# Binding a mixed charged and hydrophobic patch on IlvA with a nanobody

Covering hydrophobic side chains is awkward when charged ones sit among them, because polar groups stripped of water need new partners. That was the problem at this site on the biosynthetic L-threonine dehydratase IlvA from the Terrabacteria group, where a helix, a strand and their adjoining loops placed leucines and a phenylalanine beside arginine and aspartate.

Target sequence: MLDLGGNNDVSRYGEILERSLVHLGLKHYFLVDFPQEPGALRRFLDQVLGPNDDITLFEYVKRNNRETGEALVGIELGSAAELDGLLARMRATDLHIEVLEPGSPAYRYLL

Starting nanobody (VHH): EVQLLESGGGEVQPGGSLRLSCAASGFTVSSYLMSWYRQAPGKQREWVSTIYKIGVIEWAESVKGRFTISRDNAKNTLYLQMSSLRAEDTAVYYCAAEKNVSSDYDAADYWGQGTLVTVKP

Predicted structure:
Amino acid sequence: MLDLGGNNDVSRYGEILERSLVHLGLKHYFLVDFPQEPGALRRFLDQVLGPNDDITLFEYVKRNNRETGEALVGIELGSAAELDGLLARMRATDLHIEVLEPGSPAYRYLL
Amino acid sequence: EVQLLESGGGEVQPGGSLRLSCAASGFTVSSYLMSWYRQAPGKQREWVSTIYKIGVIEWAESVKGRFTISRDNAKNTLYLQMSSLRAEDTAVYYCAAEKNVSSDYDAADYWGQGTLVTVKP
Repeated sequence: MLDLGGNNDVSRYGEILERSLVHLGLKHYFLVDFPQEPGALRRFLDQVLGPNDDITLFEYVKRNNRETGEALVGIELGSAAELDGLLARMRATDLHIEVLEPGSPAYRYLL
Repeated sequence: EVQLLESGGGEVQPGGSLRLSCAASGFTVSSYLMSWYRQAPGKQREWVSTIYKIGVIEWAESVKGRFTISRDNAKNTLYLQMSSLRAEDTAVYYCAAEKNVSSDYDAADYWGQGTLVTVKP
């Protein structure tokens, strides 16, 4: 939720931009179960990113104080039309991937 | 014109530390996936560490916990802080830049000339 008070710090502008990109279908978030090995992120991104897409967030998620290999991944698309291609490439990876829909409980809890 | 210029190599005792620098020109280091590689005599070039545009870092298992990659965007410079150095770390170290991520580590768009690190007995 945007707070449009008189405080115009950098964090408020960044939040406004991010919400706009999500609304336009240009920014999407995923939970991805990564193998615990070097280069796993690089291989994943090489397989799933289109030429005008890029990663915007990567954070490991801990559950019950244990490392799970699960990561929160944000991806910005070059256009909203690229989403179906991105999802198809993700399905081809053999990784377990959960799409975080805006407004879902998982989205609100993690973002 | 893109240039990557490594420095900071030299001779060091086992257990010692060195900091490598890679001064970049012709592009902004924060706009590229930046990596260190190394090549020991008679061996294939080996990936060492990568810092992504968003600041996420990956390491080869052989250097995890001992080497730290970083960048200074104001100086347009990539660094590799090496500690707990071992004889097997002796190699020429290369800075590399990739515009787009690729699982082929030899497919970097730009390479430096390398700087020699020698860990003496």

All structures and outcomes here were computed, and none came from a binding measurement. Residues are numbered sequentially along each chain, without an antibody numbering scheme. Each design was built on the best one so far, called the reference, and compared with it.

## 1. Leu33Lys

Leu33, in the binder's CDR1, only grazed target Arg42. With lysine there, the binder was predicted to fall far short of the reference.

The variant had no reliable binding pose, so its contacts could not be read. A positive charge close to the target's arginine may have been repelled. The starting sequence remained the reference.

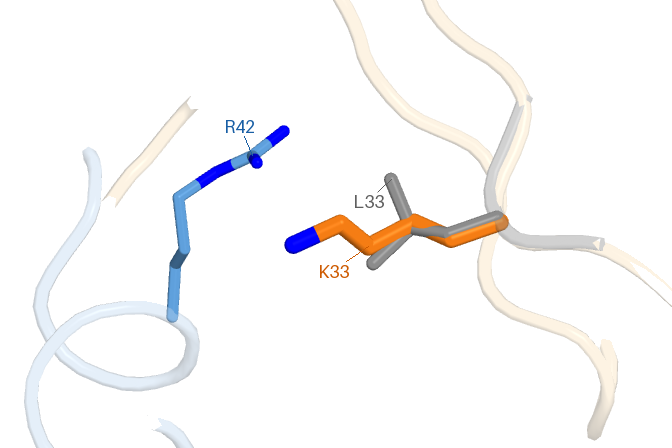
Leu33Lys overlaid on the reference pose near target Arg42, with the old side chain gray, the new one orange and the target's residues blue. These views use one predicted model apiece and draw its polar contacts as dashes; the text follows the consensus of the predictions, so the two can differ.

## 2. Ser103Arg

In CDR3, Ser103 lay against Arg43 and Asp46 of the target helix, hydrogen bonding to Asp46 through both backbone and side chain. The predicted interaction suffered badly when it became arginine.

No dependable pose emerged, and serine stayed. Arginine beside an aspartate looks attractive, but it probably could not reproduce the close bonding of a small hydroxyl, and it would also have brought positive charge toward target Arg43.

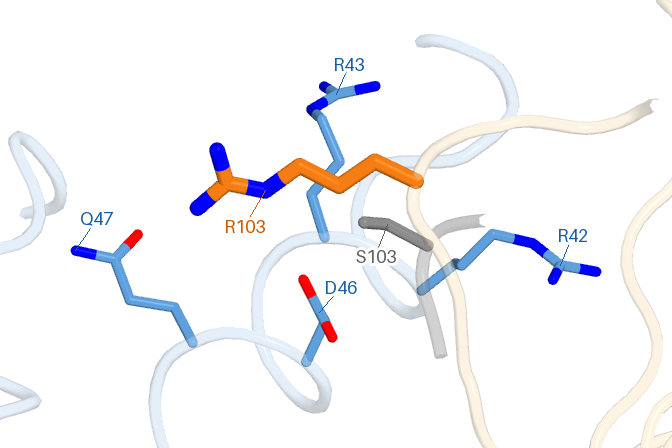
Ser103Arg with target Arg42, Arg43, Asp46 and Gln47.

## 3. Val56Ile

Val56 of CDR2 rested against Phe58 on the target strand. For predicted binding, the replacement with isoleucine was detrimental, and it was not kept.

The variant could not be placed on the target with confidence. Isoleucine preserves valine's branching and hydrophobicity while adding a carbon, so this spot may have had little room to spare.

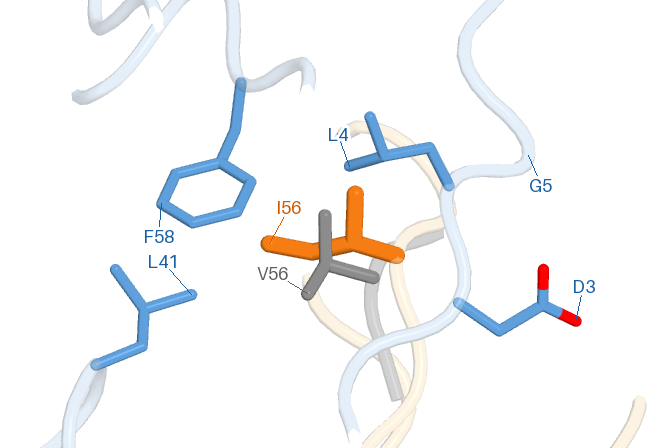
Val56Ile with target Leu41, Phe58 and the stretch from Asp3 to Gly5.

## 4. Tyr52Leu

Tyr52 in CDR2 lay across target Leu41, Arg42 and Leu45 and hydrogen bonded to the Arg42 backbone. As long as it carried leucine here, the binder was expected to underperform the reference by a wide margin.

Its pose was uncertain, and tyrosine was retained. Leucine offers neither a flat ring nor a hydroxyl, so it presumably could not meet both the hydrophobic and the polar needs of the helix.

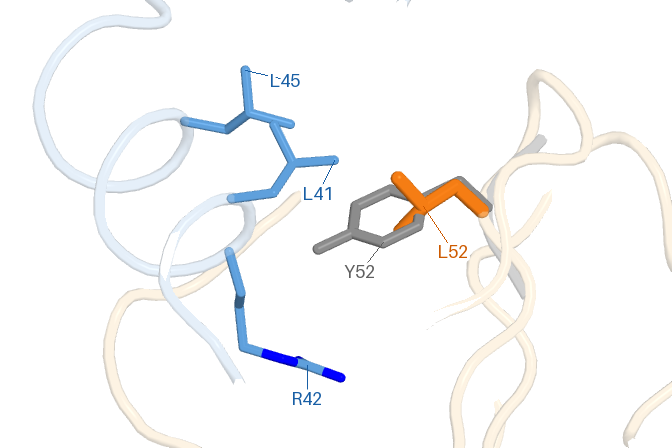
Tyr52Leu superimposed on the reference pose, with target Leu41, Arg42 and Leu45.

## 5. Asn100Asp

Asn100 in CDR3 made only glancing contact with Pro51 in a target loop. The modelled interaction was much poorer with aspartate, which was dropped.

There was no trustworthy pose to inspect. Since the two side chains are almost the same shape, charge was the likely cause: a carboxylate would suit neither the loop's backbone carbonyls nor the target's nearby aspartates.

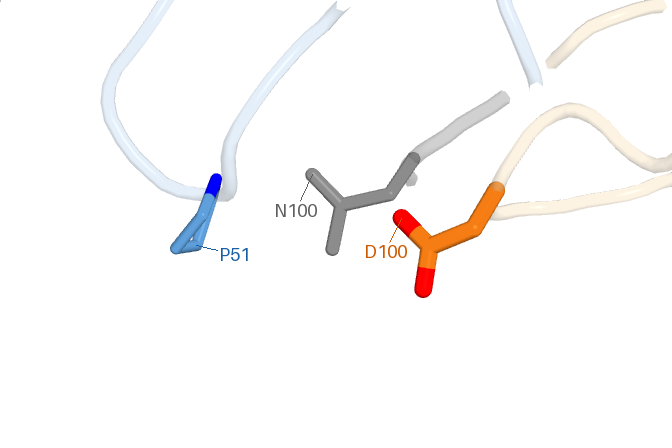
Asn100Asp beside target Pro51.

## 6. Tyr105Ser

Further along CDR3, Tyr105 leaned on target Arg42. As far as computed binding went, serine was highly detrimental.

The variant found no convincing pose, and the reference stood. Removing the ring may have cost packing against the arginine, support for the shape of CDR3, or both.

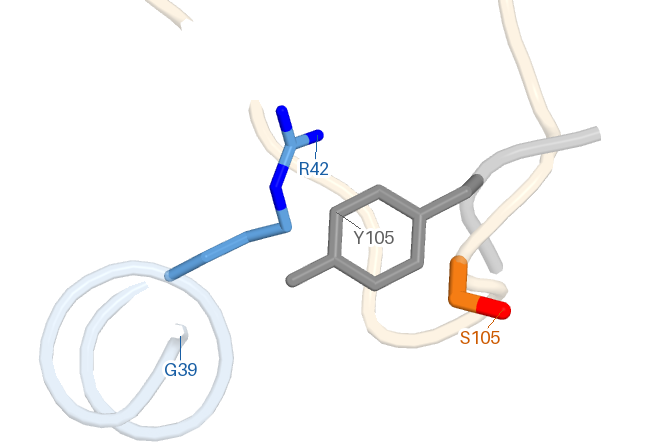
Tyr105Ser placed on the reference pose, with target Gly39 and Arg42.

## 7. Asn100Arg

This design put arginine in place of binder Asn100, which had just brushed target Pro51. With that replacement, the binder was predicted to outbind the reference.

Arg100 hydrogen bonded to the backbone of target Gly50 and Asp53, while binder Ser103 lost its packing against target Arg43. A long, positive hydrogen bond donor probably suited this carbonyl-lined loop, which would also fit the aspartate result. Asn100Arg was carried forward in the new reference.

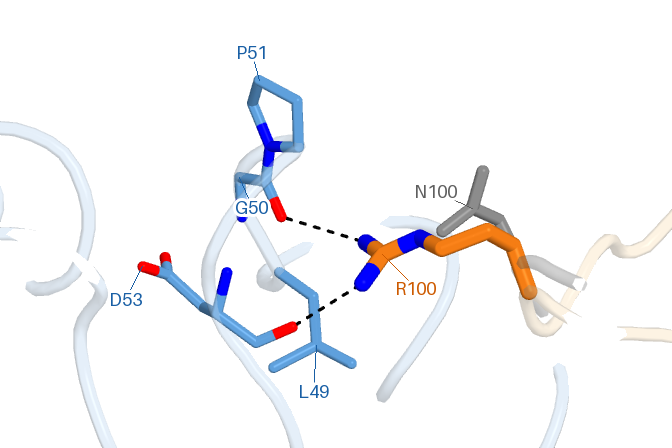
Asn100Arg with target Leu49, Gly50, Pro51 and Asp53.

## 8. Val101His

Next door in CDR3, Val101 nestled against target Arg42 and Leu45. The predicted interaction suffered severely with histidine.

No firm pose was obtained. A larger, more polar ring was plausibly a poor fit for a space that a compact hydrophobic group had filled. Valine stayed.

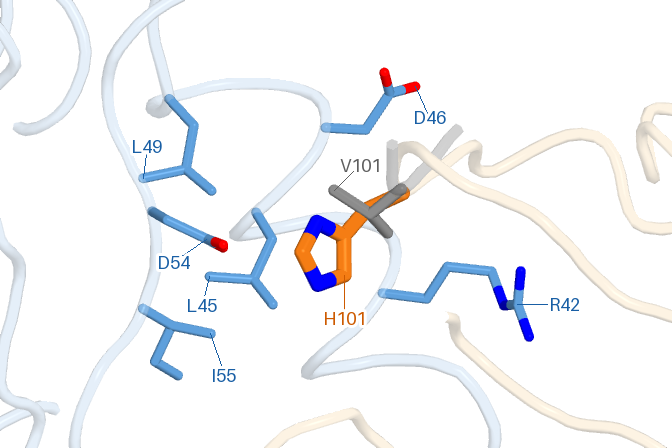
Val101His among target Arg42, Leu45, Asp46, Leu49, Asp54 and Ile55.

## 9. Glu58Arg

Glu58 of CDR2 hydrogen bonded to the backbone of target Gly39, Ala40 and Leu41, and also lay against Gly39 and Leu41. For modelled binding, arginine was strongly detrimental and was discarded.

The variant's placement was unreliable, but the old contacts suggested a reason. The first turn of a helix exposes backbone NH groups that a carboxylate can cap. Arginine, itself a donor, cannot accept those bonds.

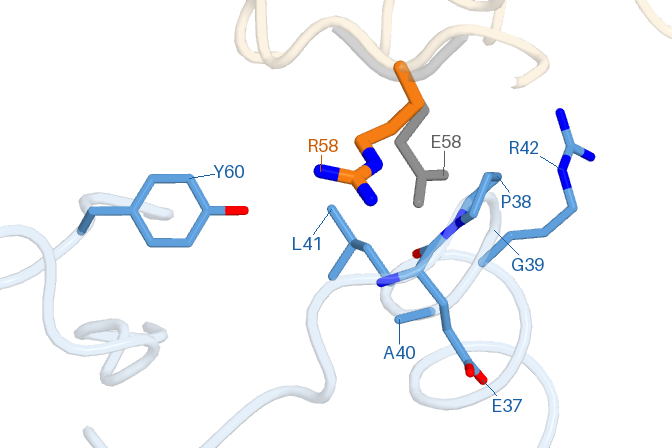
Glu58Arg overlaid on the reference pose, with target Glu37 through Arg42 and Tyr60.

## 10. Leu33His

In the current reference, binder Leu33 had no consistent contact with the target. With histidine in its place, the nanobody was expected to bind better than the reference.

His33 lightly touched target Asp54 and Ile55. Elsewhere, the binder's framework Tyr37 gained a hydrogen bond to target Arg42, and binder Tyr105 stopped packing against that arginine. A compact polar ring may have suited these surroundings without lysine's length and full charge, although the benefit could also have been indirect. Leu33His/Asn100Arg became the reference.

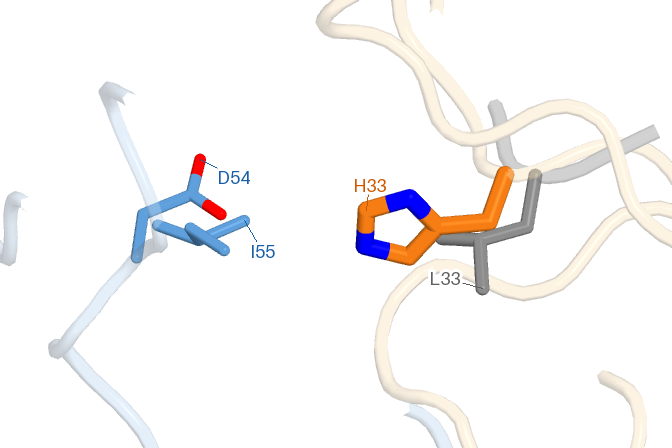
Leu33His with target Asp54 and Ile55.

## 11. Glu58Arg

The same replacement was now made with His33 present. In this reference, binder Glu58 bonded to the target backbone from Gly39 through Arg42 and still lay against Gly39 and Leu41. The computed interaction again suffered greatly.

Once more there was no credible pose, and glutamate stayed. Seeing this in both backgrounds supported the inference that the start of the helix needed a hydrogen bond acceptor.

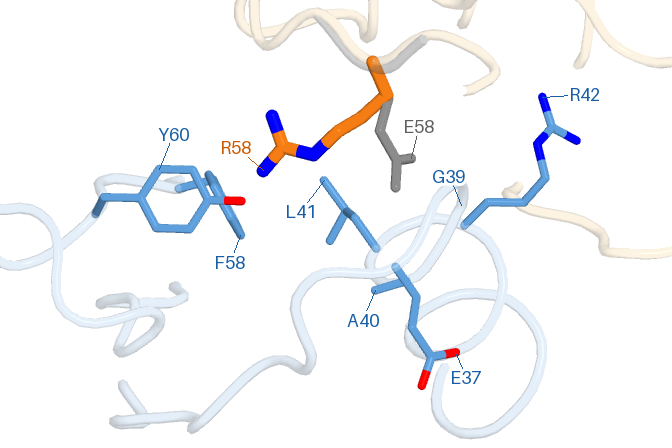
Glu58Arg set on the reference pose, with target Glu37, Gly39 through Arg42, Phe58 and Tyr60.

## 12. Ser35Thr

Ser35 in CDR1 formed a hydrogen bond with target Arg42. As far as predicted binding went, threonine was beneficial.

Thr35 only skimmed Arg42, without that bond, while binder Arg100 gained packing against target Pro51. The local contacts did not explain the gain, though the extra methyl group may have helped settle neighboring side chains. Leu33His/Ser35Thr/Asn100Arg became the reference.

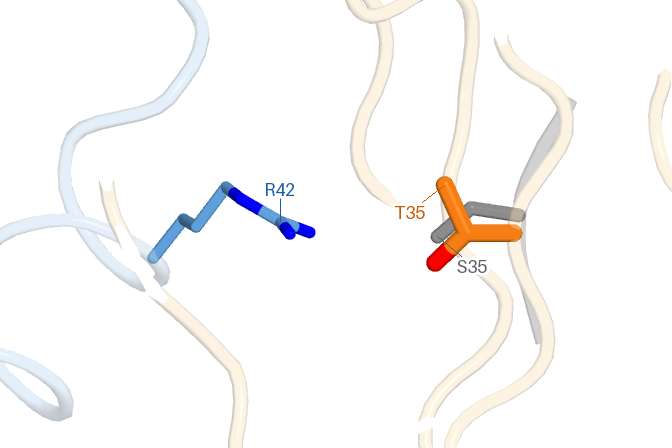
Ser35Thr beside target Arg42.

## 13. Arg100Glu

By now, binder Arg100 hydrogen bonded to the backbone of target Leu49 and lay along Leu49 and Pro51. With glutamate there, the binder was predicted to trail far behind the reference.

No well-defined pose remained, and arginine was kept. The result echoed Asn100Asp and suggested that this loop disfavored negative charge at either side-chain length.

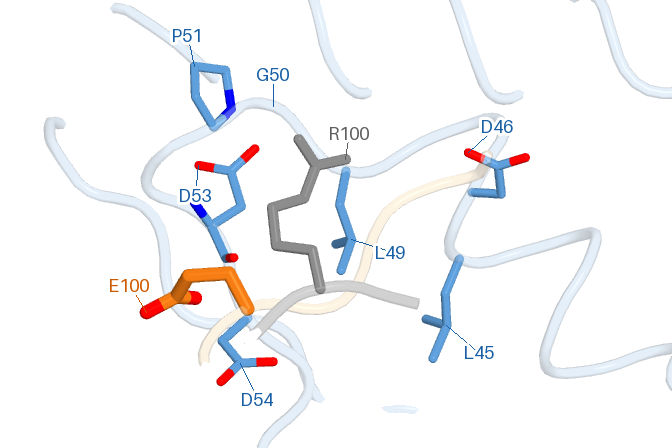
Arg100Glu superimposed on the reference pose, with target residues including Asp46, Leu49, Pro51, Asp53 and Asp54.

## 14. Tyr52Phe

This replacement removed only the hydroxyl of binder Tyr52, a residue that sat against target Leu41 and Leu45 and bonded to the Arg42 backbone. The modelled interaction suffered heavily.

Even with the ring preserved, the variant could not be positioned reliably. Taken with Tyr52Leu, this pointed to the hydroxyl's bond to the helix backbone as an important anchor. The reference was unchanged.

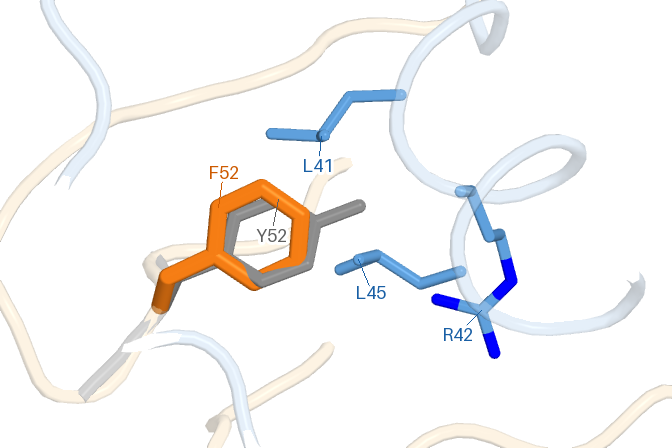
Tyr52Phe overlaid on the reference pose, with target Leu41, Arg42 and Leu45.

## 15. Arg100Trp

Tryptophan replaced binder Arg100, which had touched target Leu49 and Pro51 and bonded to the Leu49 backbone. For predicted binding, the change was detrimental.

Trp100 spread over target Leu49, Pro51, Asn52 and Asp53 but lacked the backbone bond. Binder Thr35 gained a hydrogen bond to target Arg42, while binder His33 lost one it had by then formed with target Asp54. Broader packing apparently did not make up for arginine's charge and bonding, and Arg100 stayed.

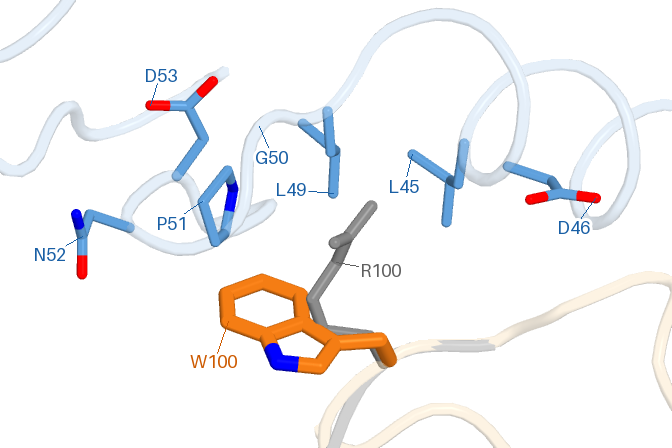
Arg100Trp with target Leu45, Asp46 and Leu49 through Asp53.

## 16. His33Tyr

In the reference, binder His33 hydrogen bonded to target Asp54. With tyrosine in this position, the binder was expected to underperform the reference by a large margin.

Tyr33 still bonded to Asp54, and binder Trp47 gained contact with target Pro38, but binder Arg100 lost its packing against target Leu49 and Pro51. The longer side chain may have tilted the binder away from that loop, though these shifts did not fully explain so large a drop. Histidine was retained.

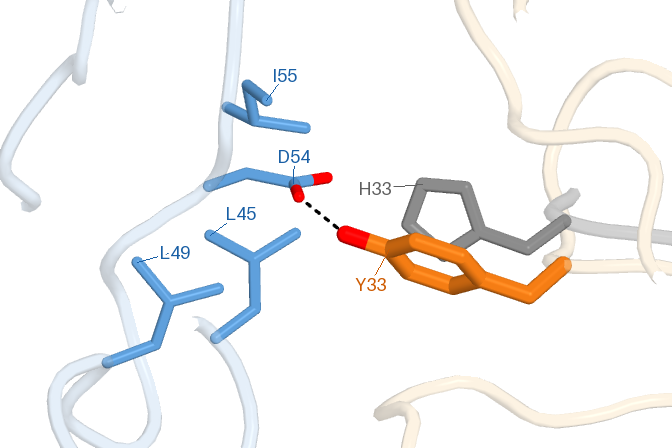
His33Tyr with target Leu45, Leu49, Asp54 and Ile55.

## What this target wants from a binder

The best design of the series was Leu33His/Ser35Thr/Asn100Arg. Its interface was modelled with confidence, and its predicted binding was far better than that of the start.

Final sequence: EVQLLESGGGEVQPGGSLRLSCAASGFTVSSYHMTWYRQAPGKQREWVSTIYKIGVIEWAESVKGRFTISRDNAKNTLYLQMSSLRAEDTAVYYCAAEKRVSSDYDAADYWGQGTLVTVKP

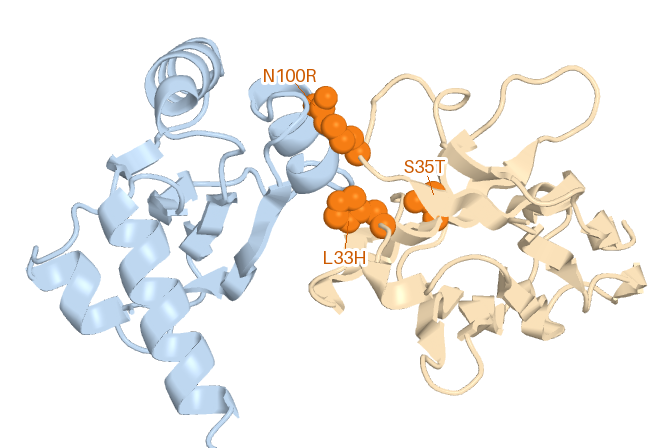
The whole final complex, with the target pale blue, the binder pale orange and the side chains that differ from the start as orange spheres.

At the target helix, the predictions favored precise polar partners: binder Glu58 capping the first turn, Tyr52 with its hydroxyl on the backbone, and small Ser103 against target Asp46. Target Arg42 was the hub of the final model, forming a salt bridge with binder Glu98 and hydrogen bonds with binder Tyr37, Thr50 and the Ser102 backbone, although those positions were never varied.

For packing, compact valines were preferred at binder positions 56 and 101. Binder Ile54 lay along the target strand and Lys53 paired with target Asp54, both also untested. The target loop around Leu49 and Pro51 was best matched by a long, positive donor at binder position 100. Histidine was favored at binder position 33, threonine at 35 and tyrosine at 105, the last two for reasons that the final contacts left unclear.

The predictions argued against acids at binder position 100, against lysine at 33 or arginine at 58 and 103, against larger side chains than His33, Val56 and Val101, and against any loss of the Tyr52 hydroxyl.